# Nanobody design against a ParE toxin

The target is the ParE toxin of the parDE type II toxin-antitoxin system from Flavobacterium.

Target sequence: MKYEIIYLPLVYEDIKETNDFYNSRVKGLGKEFVASVKHEFKTILQNTLLFEIKYKNTRIAYTKRFPFGIHFEIQENTNRIVVKGVYHTSRNSEIWYER

Starting nanobody, numbered sequentially along the chain: QVQLQESGGGLVQAGGSLRLSCAASERIIRYYPMGWFRQAPGREREFLAQIRRSGTRTYYAESVKDRTTISRDNAKNTVYLEMNNLNADDTGIYFCAAAPFSGFSRVEDVEYWGQGTQVTVSS

Here is the predicted structure of the unmutated complex.
Amino acid sequence: MKYEIIYLPLVYEDIKETNDFYNSRVKGLGKEFVASVKHEFKTILQNTLLFEIKYKNTRIAYTKRFPFGIHFEIQENTNRIVVKGVYHTSRNSEIWYER
Amino acid sequence: QVQLQESGGGLVQAGGSLRLSCAASERIIRYYPMGWFRQAPGREREFLAQIRRSGTRTYYAESVKDRTTISRDNAKNTVYLEMNNLNADDTGIYFCAAAPFSGFSRVEDVEYWGQGTQVTVSS
Repeated sequence: MKYEIIYLPLVYEDIKETNDFYNSRVKGLGKEFVASVKHEFKTILQNTLLFEIKYKNTRIAYTKRFPFGIHFEIQENTNRIVVKGVYHTSRNSEIWYER
Repeated sequence: QVQLQESGGGLVQAGGSLRLSCAASERIIRYYPMGWFRQAPGREREFLAQIRRSGTRTYYAESVKDRTTISRDNAKNTVYLEMNNLNADDTGIYFCAAAPFSGFSRVEDVEYWGQGTQVTVSS
């Protein structure tokens, strides 16, 4: 079964904000962050059922080199993976429910 | 080096409003989500509000959500806090804060603090 990945509008802002921050600290580090996120999207697509639901039908996949979680939902009736956010792992969980 | 500087504190009557300003360095305004905390006498510093770098999203502590607004003017390198219907429990030192990533609410998340500005609510 092949899933289509779609992104909620704020996910782009999540990634851009973090990318720009890492680049401000070390030139080129933002690119490494984005690559880590893209790699984890592949992991989600290849192993979708390995991620257990954590809250509100949402699963979390963690990047390896960067302390971020990709929050996503599987919509089986439409064969879609909806990416809801990319959050720092130490952040207040209450922001998760705003999406 | 002073990275964040609050202003606008002082004496306010109960039922009144406050408007605080935080002047931030250009680098902080450009790269950081920002927020406000406060510390009442004898209490720990508590989160009030945060705003994303772009200004598009805000998050508030539940206890003040109904009467508080955070905003930012990136062209003026300034973040604002407005709070209405003040009462004695709002007395304390108000701190501007900058943290590396959105969704912060803990003191430990904050990288830069302002010096703080005193707000005193009288009856």

All structures and binding outcomes described here were computed, not measured.

1. The first variant combined Y32N in CDR1 with D109E in CDR3. Y32 had rested against target F21 and hydrogen-bonded to R25, while D109 formed a salt bridge with target R91. Predicted binding was reduced, and the starting design remained the template. No reliable pose emerged. Losing the aromatic ring, lengthening the acid, or both may have been responsible.

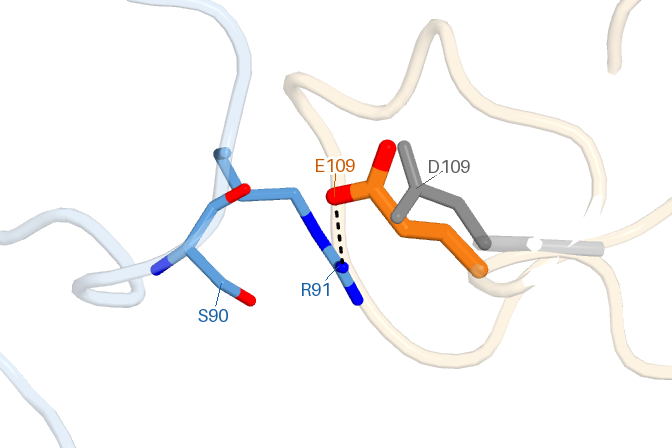
D109E beside target S90 and R91, with the old side chain gray, the new one orange and target residues blue. The close-ups each come from a single predicted structure, whose polar contacts are dashed; only those that persist from model to model count as bonds in the text.

2. D109N replaced the acidic partner of target R91 with a neutral amide. The modelled interaction got much weaker, with no dependable pose. Asparagine is about the size of aspartate, so the missing charge was the likely cause.

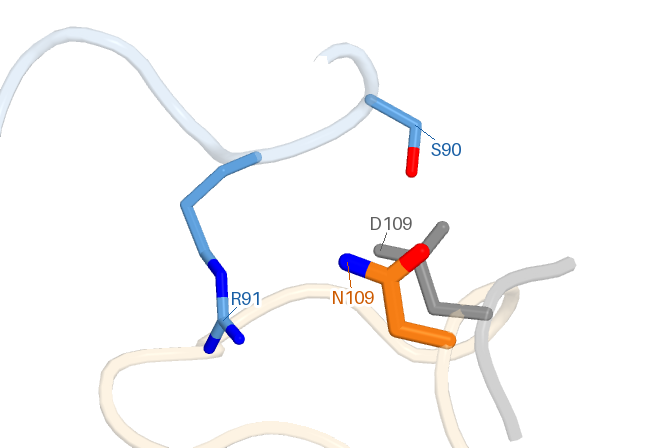
D109N with target S90 and R91.

3. T58A changed a CDR2 residue with no steady target contact, while F101P replaced a CDR3 ring lying against target T18, F21, Y22, F68, H88 and R91. The pair came out ahead in the prediction and became the template. P101 touched target E17, T18 and F21 and kept the backbone hydrogen bond to R91. Binder S102 traded its hydrogen bond with target E17 for one with the H88 backbone. Proline may have stiffened the loop favorably, though neither mutation was tried alone.

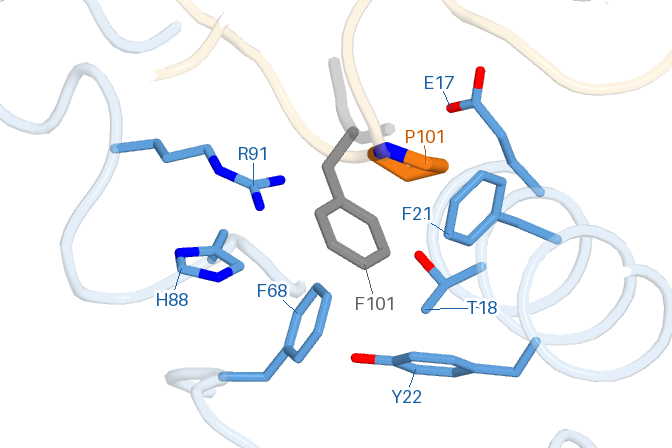
F101P with target E17, T18, F21, Y22, F68, H88 and R91.

4. S105T added a methyl group to a CDR3 serine that touched target N92. Predicted binding was greatly improved, and the mutation was carried forward. T105 now lay against target I95, and in CDR2, R52 gained a salt bridge to target E98 and R57 one to D14. The small branched side chain probably helped seat the neighboring loops.

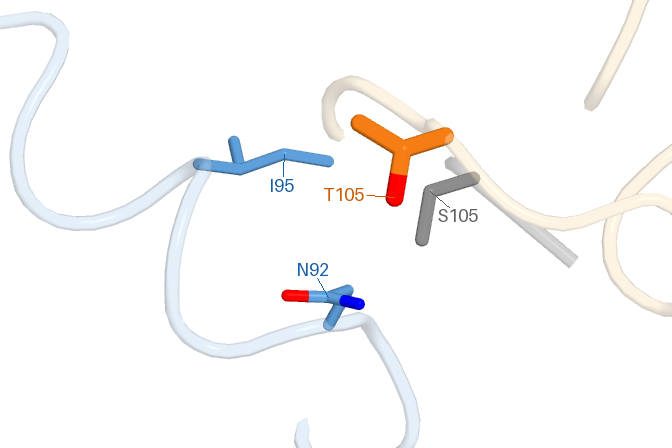
S105T with target N92 and I95.

5. R52M and R106G removed two binder arginines. R52 had formed salt bridges with target D14, E17 and E98, and R106 in CDR3 had leaned on target R91 and N92. The variant was far inferior by the score and could not be placed with confidence. Methionine cannot pair with acids and glycine has no side chain to pack, so either loss could have mattered.

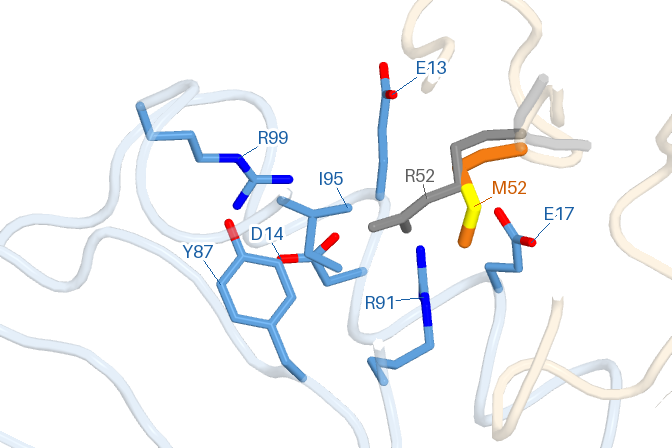
R52M with target E13, D14, E17, Y87, R91, I95 and R99.

6. Y31K put lysine in place of a CDR1 tyrosine that lay across target D20, F21 and S24. It was expected to reduce affinity sharply, and the pose became uncertain. Although lysine might pair with D20, this helical surface seemed to need the broad face of a ring.

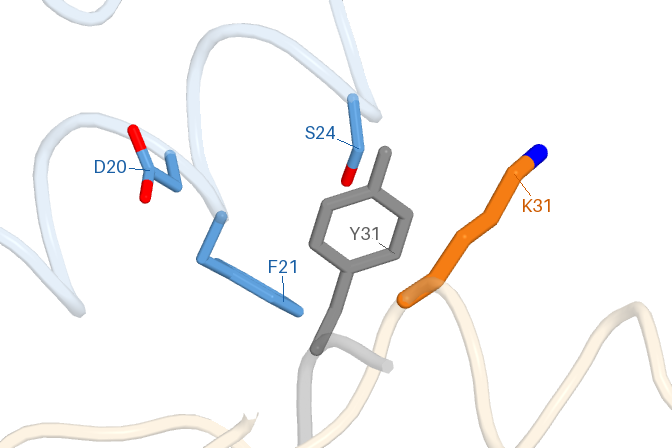
Y31K with target D20, F21 and S24.

7. Y59K in CDR2 came with G103D in CDR3. Y59 had touched target E94, and the G103 backbone had hydrogen-bonded to target R91. The variant fell behind in the prediction. K59 formed a salt bridge with target E98 but sat near the positive R99, while D103 paired with R99 and touched I95. Meanwhile, binder R52 lost its bridge to E98, and P100 and P101 lost their backbone bonds to target R91. The new charge pairs apparently did not repay those losses.

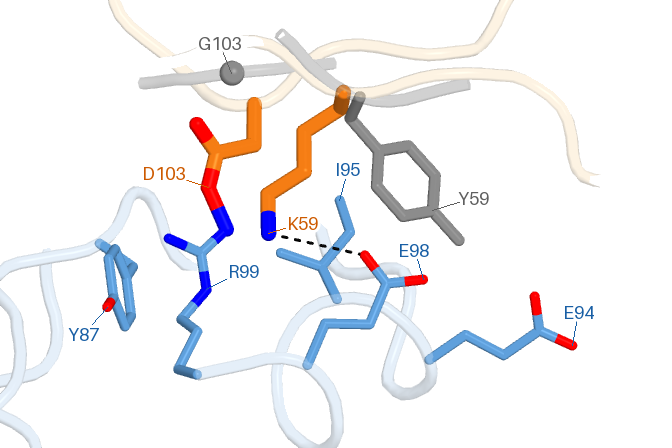
G103D and Y59K with target Y87, E94, I95, E98 and R99.

8. D109Y exchanged the aspartate that packed and paired with target R91 for a large ring. Predicted binding dropped steeply, and no convincing pose was found. As with asparagine, the likely problem was leaving R91 without its acidic partner.

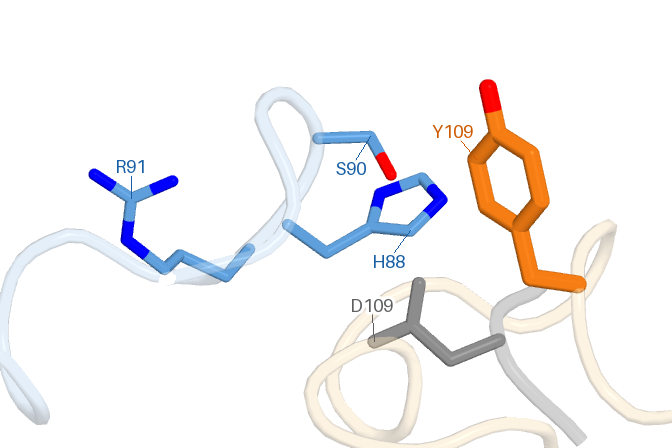
D109Y with target H88, S90 and R91.

9. Y32S shortened the binder residue contacting target F21 and R25, and R106Y replaced the one against target R91 and N92. The modelled interaction became far weaker, with no trustworthy pose to inspect. Serine probably left F21 less covered, and tyrosine may have fitted poorly where a flexible arginine had lain.

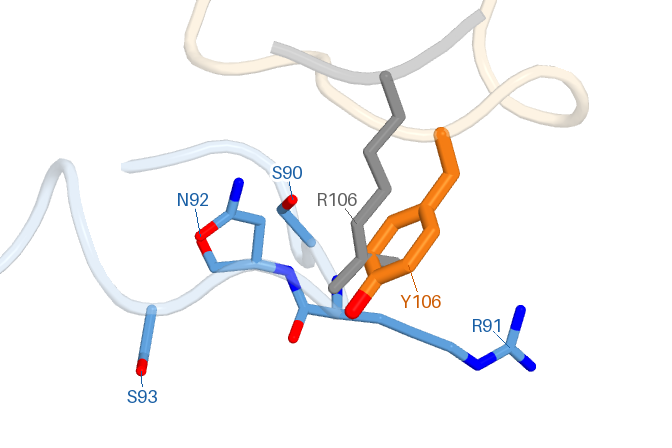
R106Y with target S90, R91, N92 and S93.

10. R30K altered a CDR1 residue without a stable target contact, and T56R a CDR2 residue that only grazed target E13. Together they were expected to enhance affinity, and both entered the template. R56 lay against target L10, while K30 still made no steady contact. Binder Q50 picked up target I95 and binder R57 hydrogen-bonded to Y87, although T105 loosened from I95 and S54 lost its bond to target E13. Arginine's long aliphatic stem plausibly suited the leucine, but its contribution was not isolated.

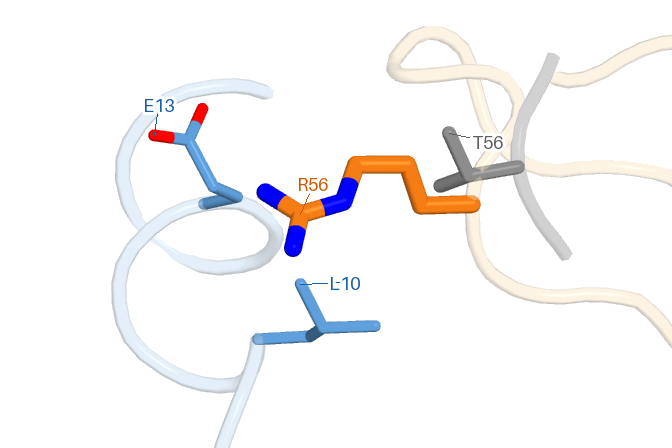
T56R with target L10 and E13.

11. R52K and R53H changed adjacent CDR2 arginines. R52 had bridged target D14, E17 and E98, while R53 contacted E17 and formed a salt bridge with D20. This variant came out far behind the template in the prediction. K52 paired only with E17, and H53 offered D20 a hydrogen bond in place of the salt bridge. Lysine probably could not span the acids as arginine's broad tip did, and histidine is mostly uncharged.

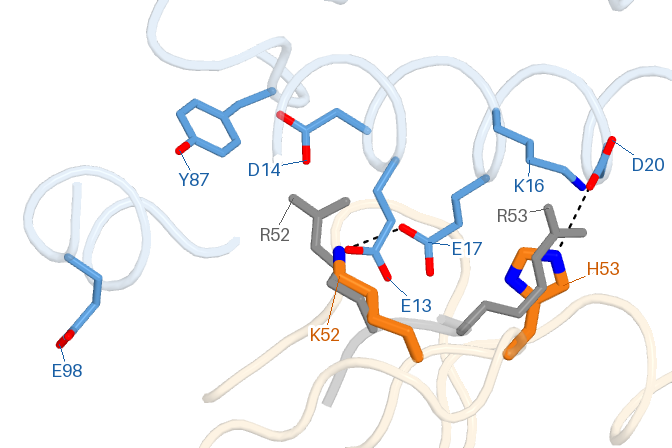
R52K and R53H with target E13, D14, K16, E17, D20, Y87 and E98.

12. P100V and D109H both lay in CDR3. P100 had touched target F21 and made a backbone hydrogen bond to R91, the salt-bridge partner of D109. Predicted binding was greatly reduced. The pose shifted: V100 kept F21 but lost the backbone bond, H109 lay against target H88, and binder Y31 came away from D20 and F21. Weakening the hold on R91 from both sides likely let the binder slide.

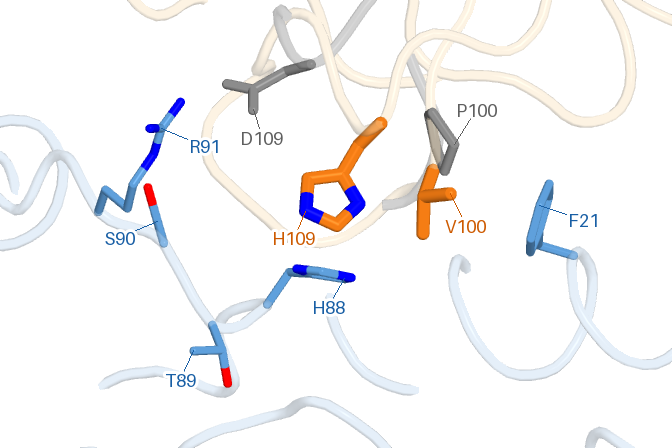
P100V and D109H with target F21, H88, T89, S90 and R91.

13. P33S replaced a CDR1 proline resting on target E17, and T105Q lengthened a residue that by now just brushed target N92, E94 and I95. By the score, the variant was markedly inferior. S33 made no lasting contact, Q105 reached target W96, and binder Q50 lost both I95 and E98. Proline may have been shaping CDR1, or glutamine may have been too long for its site.

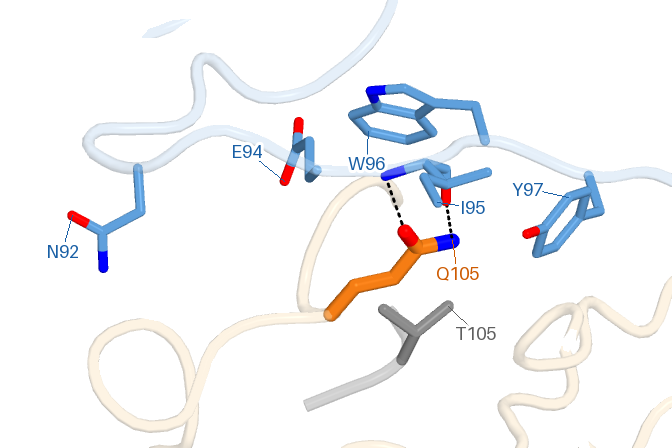
T105Q with target N92, E94, I95, W96 and Y97.

14. Y32S was tried alone, removing the side chain that met target F21 and R25. The modelled interaction got weaker. Serine scarcely reached F21 and made no bond to R25, and neighboring P33 lost target E17. Tyrosine's ring and reach therefore seemed to matter. The drop was smaller than in variant 9, suggesting that R106Y had added a cost, although the template had since changed.

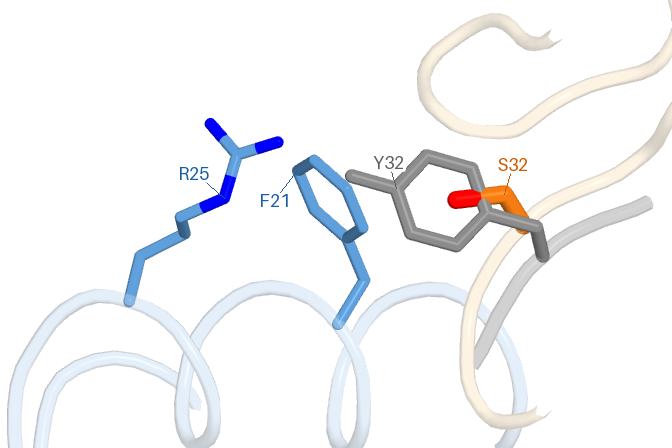
Y32S with target F21 and R25.

15. F104Y added a hydroxyl to a CDR3 ring in only glancing contact with target R91 and I95. It was expected to reduce affinity substantially. Y104 had no steady target contact, binder Q50 lost I95 and E98, and binder R52 also lost E98. The residue's own contacts do not explain so large an effect, but the hydroxyl may have disturbed the loop's packing.

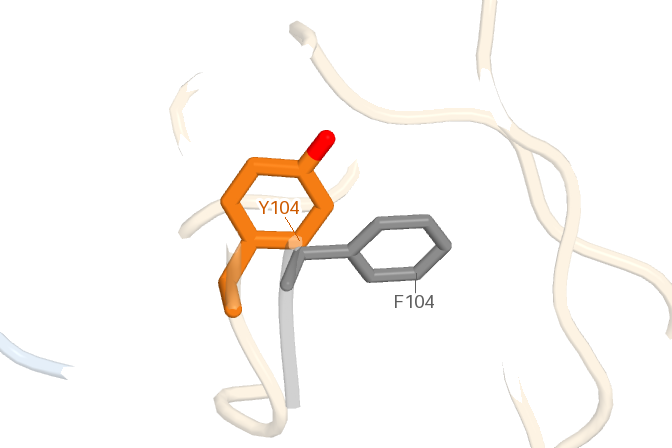
F104Y, with the old binder laid onto the new pose and no target residue close enough to draw.

16. R52K was paired with S102Y. R52 had bridged target D14, E17 and E98, while S102 touched target Y87 and hydrogen-bonded with H88 and R91. Predicted binding was much reduced. K52 again paired only with E17. Y102 lay against target F21, Y22, F68 and H88, much as F101 once had, but serine's hydrogen bonds were gone, as was the bond from binder Y32 to target R25. The added aromatic packing apparently could not offset the polar losses.

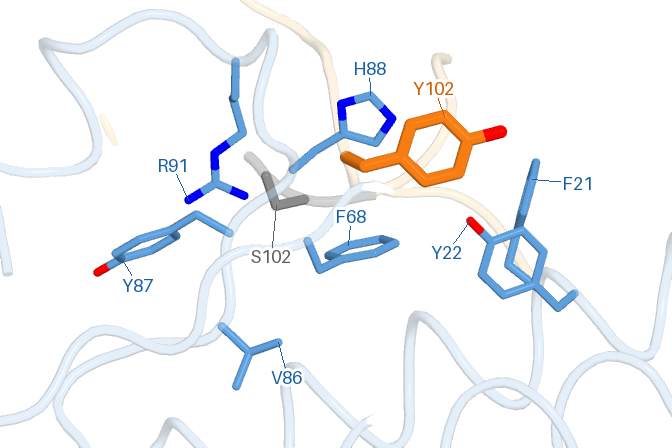
S102Y with target F21, Y22, F68, V86, Y87, H88 and R91.

The best design was variant 10, carrying R30K, T56R, T58A, F101P and S105T. It came out far ahead of the starting nanobody in the prediction, with a confidently modelled interface.

Final sequence: QVQLQESGGGLVQAGGSLRLSCAASERIIKYYPMGWFRQAPGREREFLAQIRRSGRRAYYAESVKDRTTISRDNAKNTVYLEMNNLNADDTGIYFCAAAPPSGFTRVEDVEYWGQGTQVTVSS

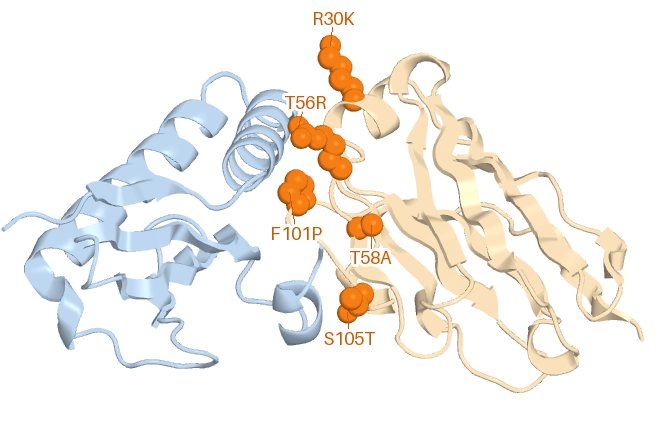
The final complex, with the target pale blue, the binder pale orange and side chains that differ from the start as orange spheres.

For this target, the predictions favor a positively charged CDR2 facing its acidic residues: arginine at 52 for target D14, E17 and E98, at 53 for D20, and at 57 for D14 and E98. They favor tyrosines at binder positions 31 and 32 over the helical surface around target F21. Target R91 is best met by aspartate at 109, arginine packing from 106, and backbone hydrogen bonds from a compact P100-P101-S102-G103 stretch. Threonine suits binder position 105 and phenylalanine 104, while arginine at 56 covers target L10.

The predictions argue against removing the charge at binder position 109, shrinking or replacing the CDR1 rings, and adding even a hydroxyl at 104. Lysine at 52 and larger residues at 102, 103 or 105 also look unpromising, though these were seen only in paired mutations. New salt bridges or aromatic contacts were not favored when they came at the expense of the existing polar network.